# A nanobody against the loops and strands of a Rieske domain

The most distinctive residue of this site was a loop glycine. It had no side chain to offer, yet one aromatic residue of the starting nanobody lay against it and another hydrogen-bonded to its backbone. It belonged to the target, a Rieske domain-containing protein from Gammaproteobacteria. Nothing was measured at the bench; all structures and effects on binding were computed.

Target sequence: MSEFVTVAALANCRPGELLGVKIGKARVLLANVDGVIYAVDERCSHEDAPLSKGCLHGHVVKCSLHGGRFDVVTGAALEEPATVALKTYTVRVVGEEIQVLL

Starting nanobody: QVQLVESGGGLVQAGGSLRLSCAASGITGSIYFMGWYRQAPGKERELVAGIYTDGGSTYYADSVKGRFTISRDNAKNTVYLQMNSLKPEDTAVYYCAAGALGYPPKTYWGQGTQVTVSS

Numbering ran sequentially along each chain, without an antibody scheme, and every swap was in the binder.

That glycine was target Gly35, and its partners were binder Phe33 in CDR1 and Tyr52 in CDR2. Binder framework residues Tyr37 and Leu47 met the neighbouring target Asp34, while CDR3 reached target Tyr38, Val73, Thr90 and Arg92. This design was the first baseline, the running best against which a step was judged.

## Across the three CDRs

Step 1 combined p.Tyr32His, p.Asp54Glu and p.Pro105Trp, and was predicted to impair binding. Binder Tyr32 had rested on target Val36 and Val93 and hydrogen-bonded to the Ile37 backbone. Binder Asp54 had met target Val94 and Gly95, and binder Pro105 lay on target Tyr38. The variant could not be placed reliably, so its contacts were unknown and no single swap could be blamed.

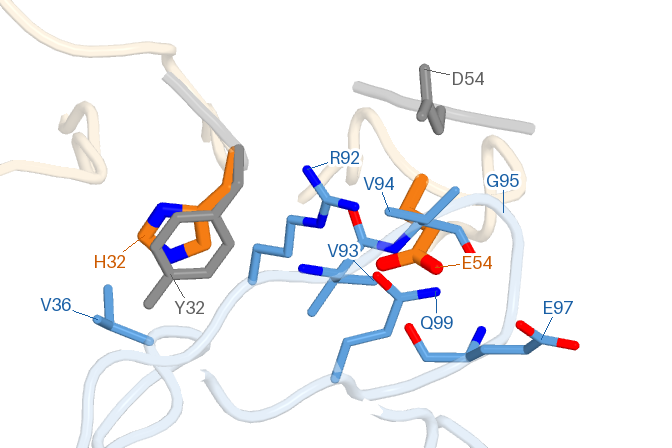
The swaps p.Tyr32His and p.Asp54Glu on the earlier pose, with old side chains gray, new ones orange and target residues, including Val36, Val93 and Val94, blue. Each close-up shows one of several predicted models, with close polar atoms joined by dashes; only those that persist from model to model count as bonds in the text.

Step 2 made p.Pro104Val in CDR3, and predicted affinity increased. The proline had touched target Val73, whereas the valine had no lasting partner. Binder Tyr103 gained a hydrogen bond from its backbone to target Thr90, although binder Tyr37 stopped packing against target Asp34. Removing proline's constraint may have let the loop settle differently. Val104 was carried forward in the new baseline.

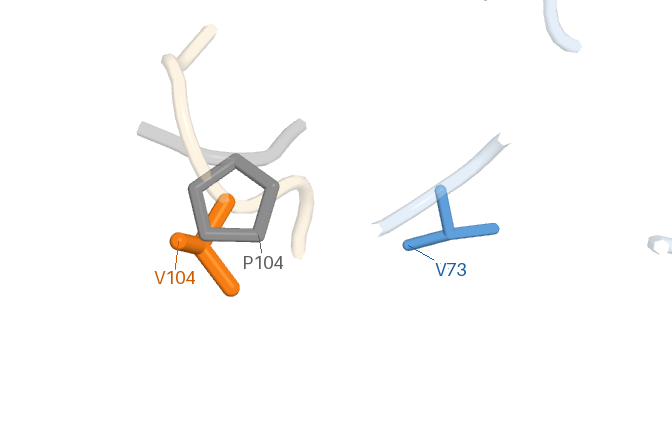
The swap p.Pro104Val beside target Val73.

Step 3, with p.Asp54Asn, p.Tyr103Leu and p.Pro105Ser, was computed to be strongly unfavorable. In the baseline, binder Tyr103 leaned on target Thr88, and binder Pro105 on target Tyr38 and Val73. No dependable pose emerged. Smaller side chains may have thinned this CDR3 packing, but the lost charge at binder position 54 could also have mattered.

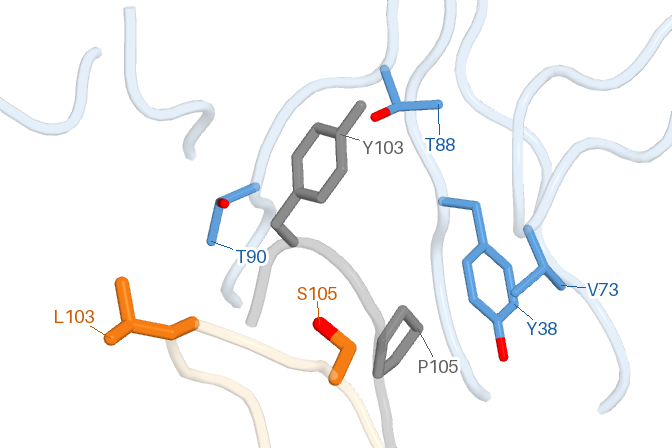
The swaps p.Pro105Ser and p.Tyr103Leu on the earlier pose, near target Tyr38, Val73, Thr88 and Thr90.

## CDR1 and CDR2 around the target's glycines

Step 4 introduced p.Gly55Arg, p.Ser57Arg and p.Tyr59Ile, and predicted affinity decreased sharply. Binder Gly55 had grazed target Gly95, whose backbone hydrogen-bonded to binder Ser57, and binder Tyr59 had covered target Pro15. Two long, charged arginines may have been hard to fit so near the target's backbone, though their placement was unresolved.

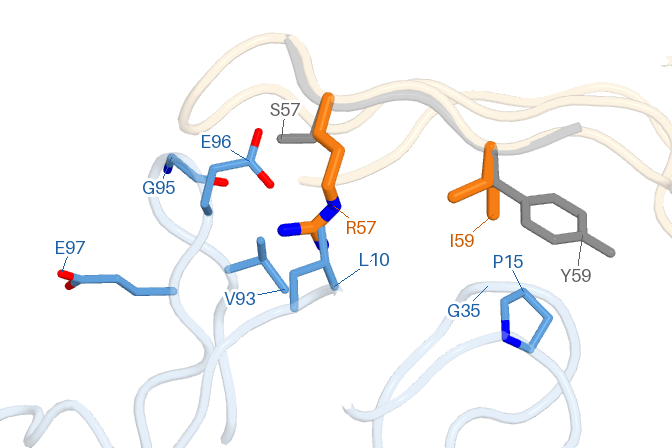
The swaps p.Ser57Arg and p.Tyr59Ile on the earlier pose, with target Pro15, Gly95 and Glu96.

In step 5, p.Tyr32Asn, p.Tyr52Phe and p.Tyr103Phe were together predicted to be very harmful. Binder Tyr32 and Tyr52 had each combined hydrophobic packing with a hydrogen bond to the target's backbone, at Ile37 and Gly35 respectively. Asparagine lacks the ring and phenylalanine the hydroxyl, so both arrangements plausibly suffered. No trustworthy pose was available to confirm it.

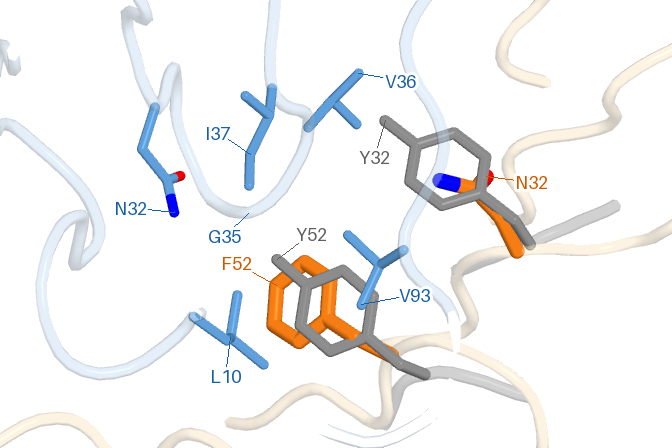
The swaps p.Tyr52Phe and p.Tyr32Asn on the earlier pose, facing target Gly35, Ile37 and Val93.

Step 6 tried p.Phe33Thr alone, which was predicted to impair binding severely. The binder's ring had lain across target Gly35 and Val36, and without it the complex was poorly defined. A glycine leaves backbone exposed for a broad, flat side chain to cover, and threonine was probably too short for that job.

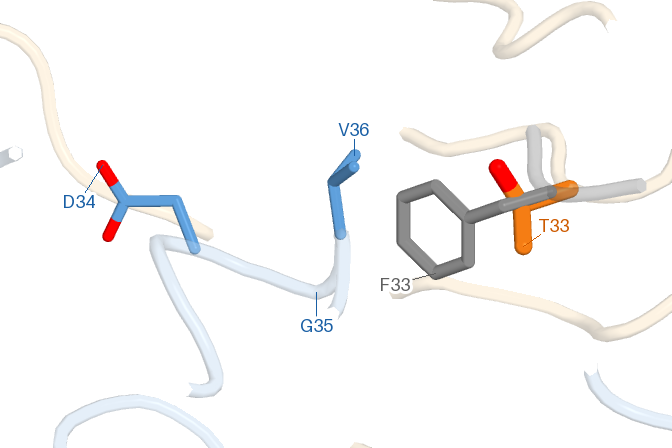
The swap p.Phe33Thr on the earlier pose, over target Asp34, Gly35 and Val36.

Step 7 brought p.Tyr32Leu, p.Tyr52Arg and p.Asp54Glu, and was computed to be unfavorable. Binder Tyr52 had sat against target Leu10 and Val93, a greasy surface that seemed ill suited to arginine's charge. Leucine at binder position 32 also had no hydroxyl to offer target Ile37. The new contacts remained uncertain.

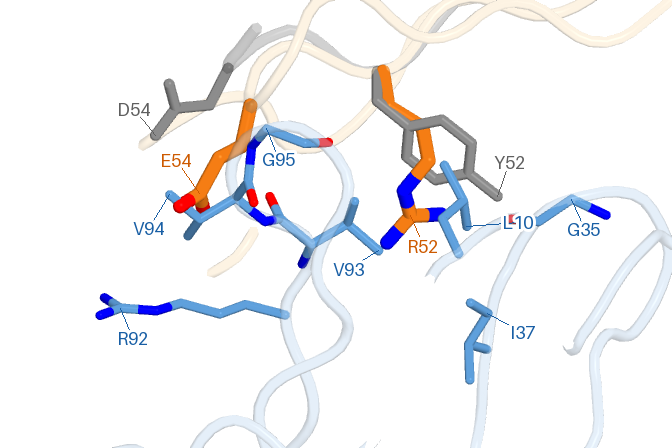
The swaps p.Tyr52Arg and p.Asp54Glu on the earlier pose, near target Leu10, Val93 and Val94.

With p.Phe33Asn, p.Tyr52Phe and p.Pro105Gly in step 8, predicted affinity decreased steeply. The swaps removed the ring and the hydroxyl that had met target Gly35, along with the proline against target Tyr38. Any of these losses might explain why the binder found no convincing position.

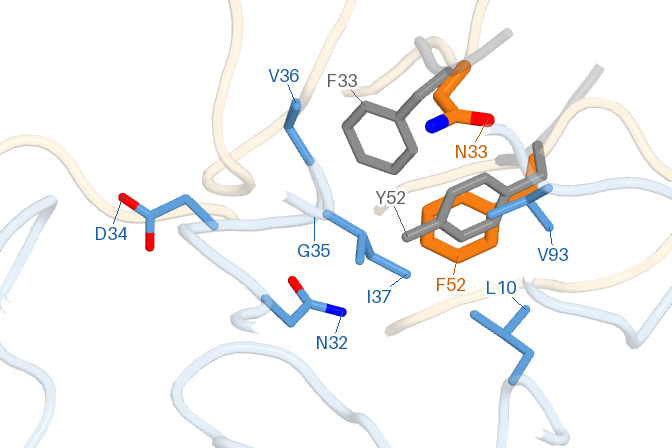
The swaps p.Tyr52Phe and p.Phe33Asn on the earlier pose, around target Gly35 and Val36.

## The flanks at target Tyr38 and Gly95

Step 9, p.Pro105Tyr, was predicted to be very harmful. The binder's compact proline had fitted against target Tyr38 and Val73 while restraining CDR3. Tyrosine might have been too bulky there, or have loosened the loop; the variant's pose was too uncertain to tell.

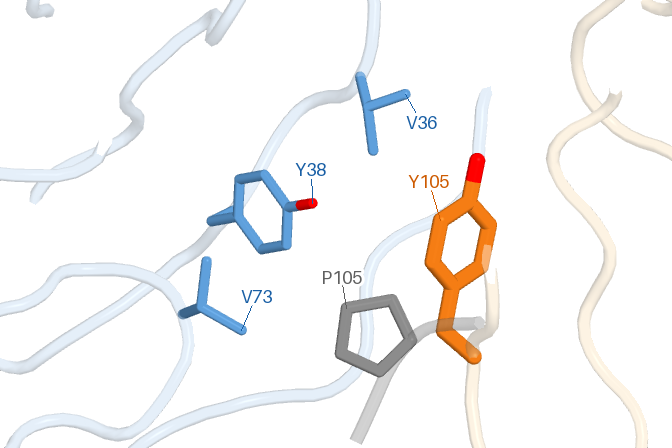
The swap p.Pro105Tyr on the earlier pose, beside target Val36, Tyr38 and Val73.

Step 10 made p.Asp54Gln, and predicted affinity decreased. The aspartate had packed against target Val94, with a main-chain hydrogen bond to the backbone of target Gly95. Glutamine could in principle keep that bond, but no reliable contacts emerged, suggesting that side-chain length or charge mattered too.

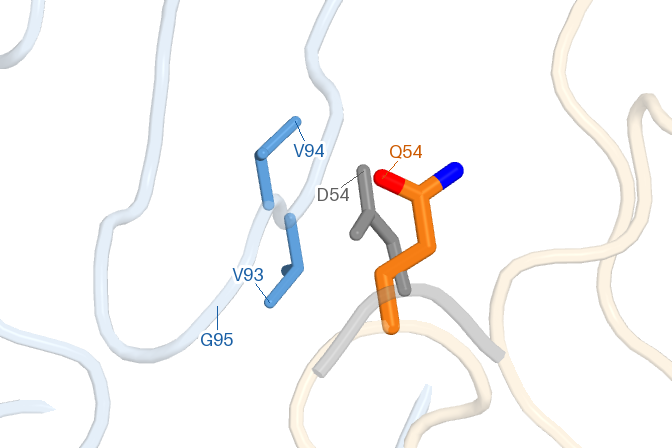
The swap p.Asp54Gln beside target Val93, Val94 and Gly95.

At the same position, step 11 tried p.Asp54Ser, which was computed to be strongly unfavorable. Serine offered less surface to target Val94, and the binder's placement was again doubtful. Since a longer and a shorter neutral residue both fared worse, aspartate's particular shape and charge may have supported this CDR2 turn.

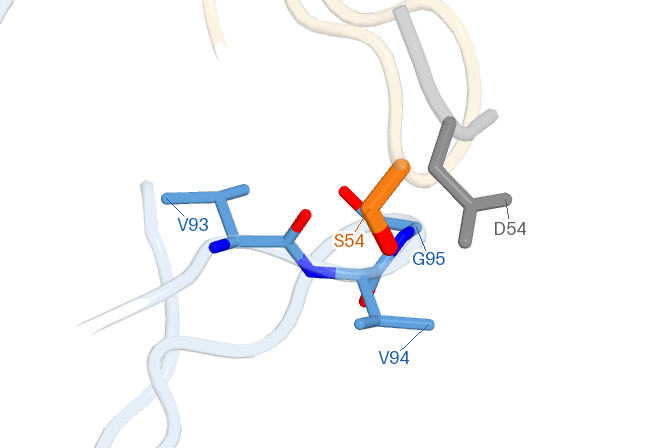
The swap p.Asp54Ser on the earlier pose, near target Val94 and Gly95.

Next door, p.Gly55Thr in step 12 was predicted to impair binding greatly. Binder Gly55 had only brushed target Gly95, and the variant gave no firm pose, so contacts did not explain so large a loss. The turn may have needed glycine's small size or backbone freedom, which would also fit the arginine of step 4.

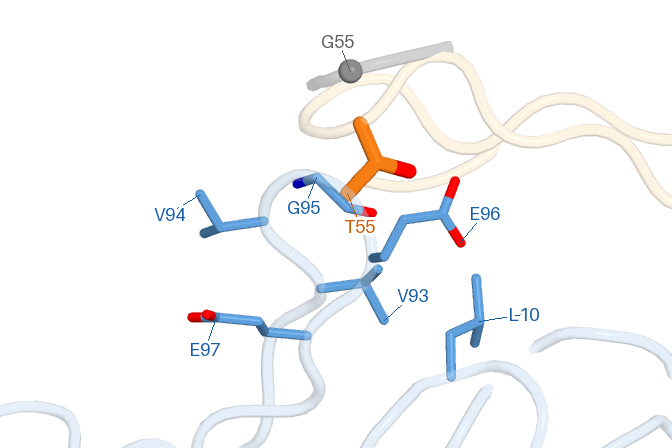
The swap p.Gly55Thr on the earlier pose, with target Val94, Gly95 and Glu96.

## The aromatic centre and its neighbours

Step 13 joined p.Tyr32Asp, p.Tyr52Phe and p.Ser57Thr, and predicted affinity decreased markedly. In the old arrangement, these would have put a charge beside target Val36 and Val93, removed the hydroxyl facing target Gly35 and added a methyl group near target Gly95. No credible new arrangement appeared, and the three effects could not be separated.

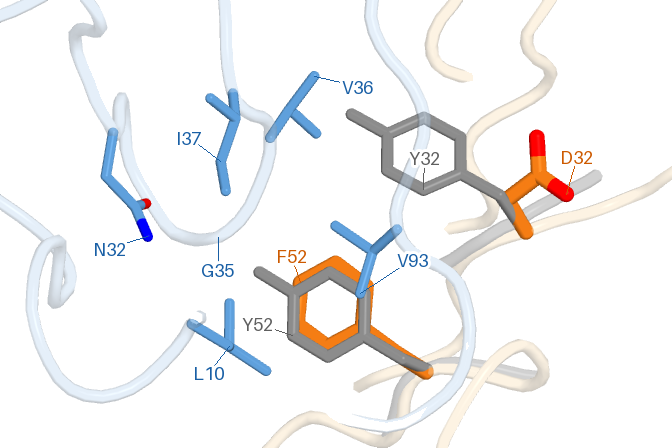
The swaps p.Tyr52Phe and p.Tyr32Asp on the earlier pose, against target Gly35, Val36 and Val93.

Step 14 combined p.Tyr52Phe, p.Leu101Phe and p.Pro105Tyr, leaving predicted affinity about unchanged. The nanobody, however, sat differently. Binder residue 52 left target Leu10, Gly35 and Val93 for Arg69 and Leu78, and binder residue 105 left target Tyr38 and Val73 for His57. Binder Leu101 had touched target Arg92, but the phenylalanine had no steady partner. The tie therefore did not show that these swaps were tolerated at the original site, and the baseline stayed.

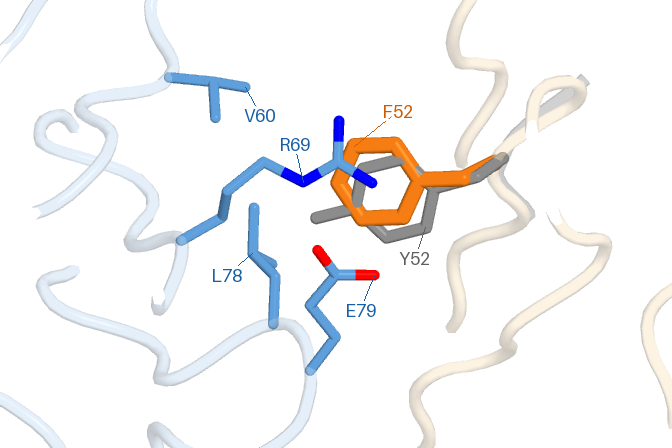
The swap p.Tyr52Phe near target Arg69 and Leu78, with the old binder laid onto the new pose.

In step 15, p.Tyr32Ile alone was predicted to be very harmful. Isoleucine kept a hydrophobic surface for target Val36 and Val93, but its side chain could not hydrogen-bond to target Ile37, and the pose became unreliable. Together with the other replacements here, this suggested a need for tyrosine's ring, reach and polar tip in combination.

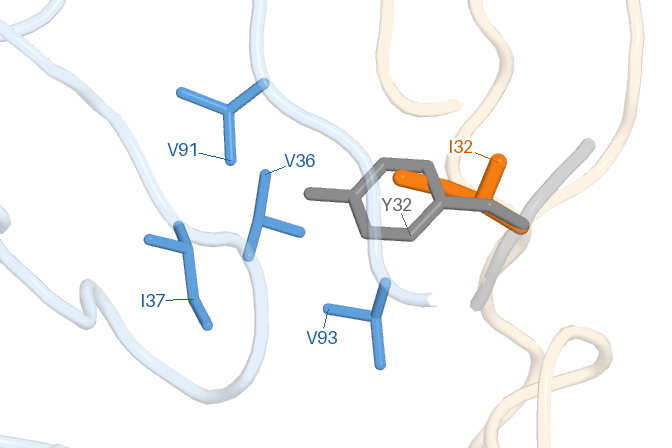
The swap p.Tyr32Ile on the earlier pose, among target Val36, Ile37 and Val93.

Step 16, with p.Phe33Arg, p.Ser57Ala and p.Tyr59Arg, was computed to be highly unfavorable. Flexible cations replaced the rings over target Gly35, Val36 and Pro15, and alanine lacked the hydroxyl that had bonded to target Gly95. The variant could not be positioned with confidence, but poorer nonpolar packing was a plausible contributor.

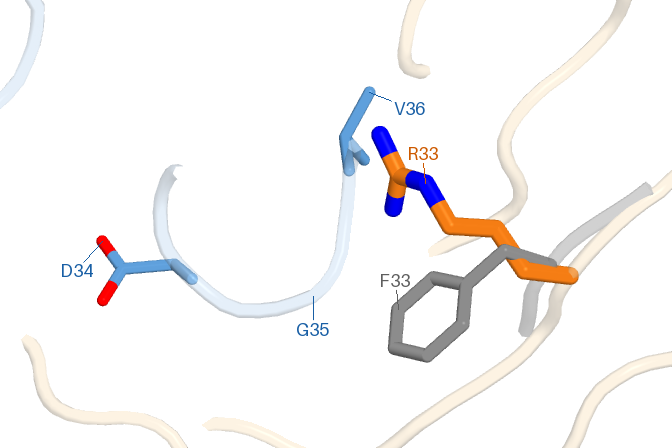
The swap p.Phe33Arg on the earlier pose, over target Asp34, Gly35 and Val36.

## CDR3 and the surface around target Thr90

Step 17 made p.Tyr52Ala, p.Gly102Leu and p.Pro105Ile, which were predicted to impair binding severely. Alanine removed the ring that had met target Leu10 and Val93. Leucine added bulk where binder Gly102 had skimmed target Thr90, and isoleucine replaced the proline on target Tyr38. A cavity, crowding or both may have resulted, though the structure was unresolved.

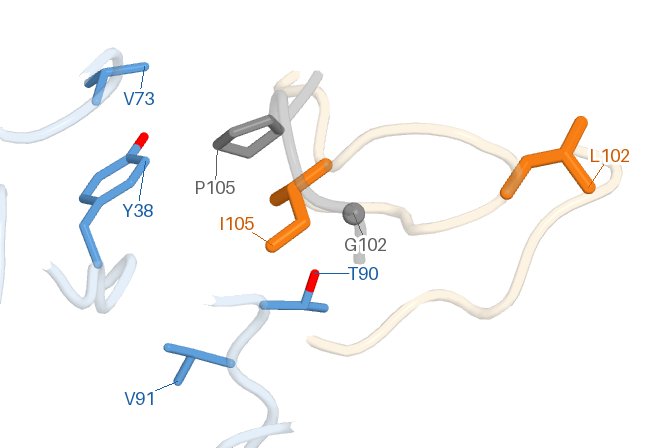
The swaps p.Pro105Ile and p.Gly102Leu on the earlier pose, near target Tyr38, Val73 and Thr90.

With p.Gly102Ala alone in step 18, predicted affinity decreased. The glycine's faint contact with target Thr90 hardly accounted for this, and alanine's contacts could not be established. Perhaps even a methyl group hindered the loop's close approach or altered its backbone shape.

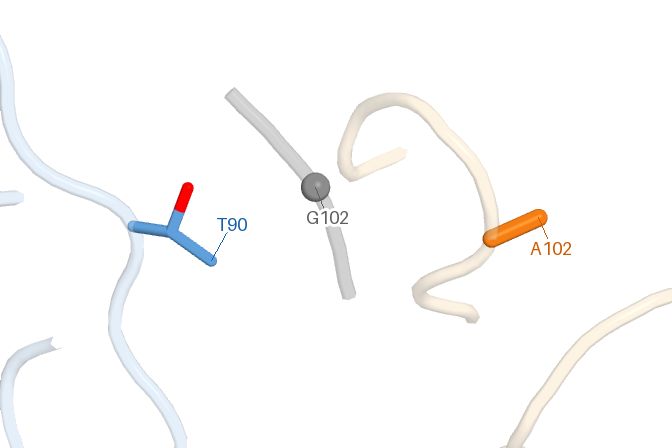
The swap p.Gly102Ala on the earlier pose, beside target Thr90.

Step 19 combined p.Thr53Ile, p.Leu101Tyr and p.Tyr103Leu, and was predicted to improve binding greatly. Where binder Leu101 had reached only target Arg92, the tyrosine lay against both Arg92 and Phe4. Binder residue 53 had no persistent target contact before or after, and binder Leu103 gave up the old contacts with target Thr88 and Thr90.

Elsewhere, binder Tyr32 gained packing against target Arg92, and binder Tyr52 settled onto target Gly35 and hydrogen-bonded to target Asn32. The backbone of target Gly95 lost its bonds to binder Ser57 and to the main chain of binder Asp54. An aromatic ring suits both a phenyl group and arginine's flat guanidinium, making Tyr101 an attractive explanation, but no variant isolated it. All three swaps were carried forward.

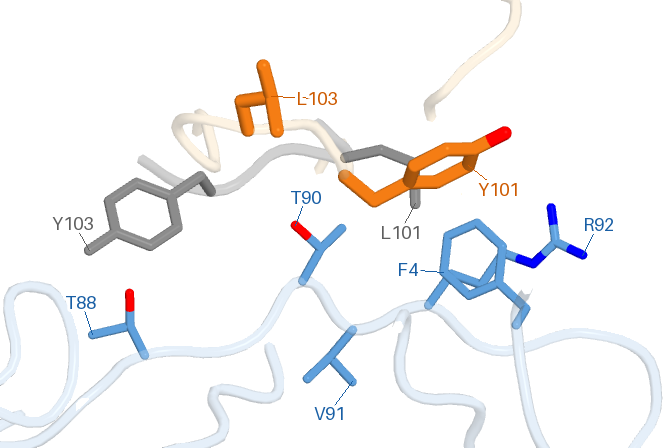
The swaps p.Leu101Tyr and p.Tyr103Leu with target Phe4, Thr88, Thr90 and Arg92.

## The whole interface

The best design came from step 19 and carried p.Thr53Ile, p.Leu101Tyr, p.Tyr103Leu and p.Pro104Val. Its predicted binding was far better than that of the starting nanobody, and its interface was modelled with moderate confidence.

Final nanobody: QVQLVESGGGLVQAGGSLRLSCAASGITGSIYFMGWYRQAPGKERELVAGIYIDGGSTYYADSVKGRFTISRDNAKNTVYLQMNSLKPEDTAVYYCAAGAYGLVPKTYWGQGTQVTVSS

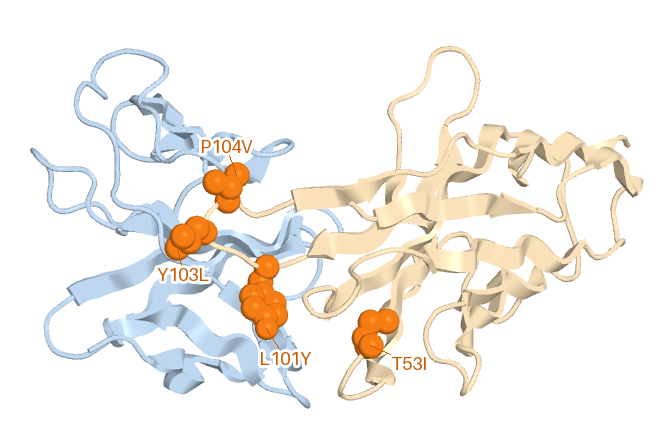
The final complex, with the target pale blue, the binder pale orange and the side chains that differ from the start as orange spheres.

The predictions favored an aromatic centre that covered the target's hydrophobic residues and bonded to its exposed backbone. That meant tyrosines at binder positions 32 and 52, reaching target Ile37 and Gly35, and phenylalanine at binder position 33 over target Gly35 and Val36. Binder Tyr59 and Leu47 covered target Pro15, and binder Tyr37 held target Asp34, although none of these three was tested alone.

At the edges, the predictions favored keeping binder Asp54 and the glycines at 55 and 102. In the final model, that aspartate still met target Val94 and bonded to the Gly95 backbone, apparently now through its side chain. Binder Ser57 bonded to target Glu96, and the backbone of binder Gly102 to target Thr90. CDR3 offered the most room for change: valine was preferred to proline at 104, and the best combination placed a tyrosine at 101 against target Phe4 and Arg92.

The swaps to avoid, on these predictions, were those that put small, aliphatic or charged residues in place of the central rings, added side chains to the two loop glycines, or exchanged Asp54. Binder Pro105 also seemed best kept, although it was no longer among the main contacts in the final model.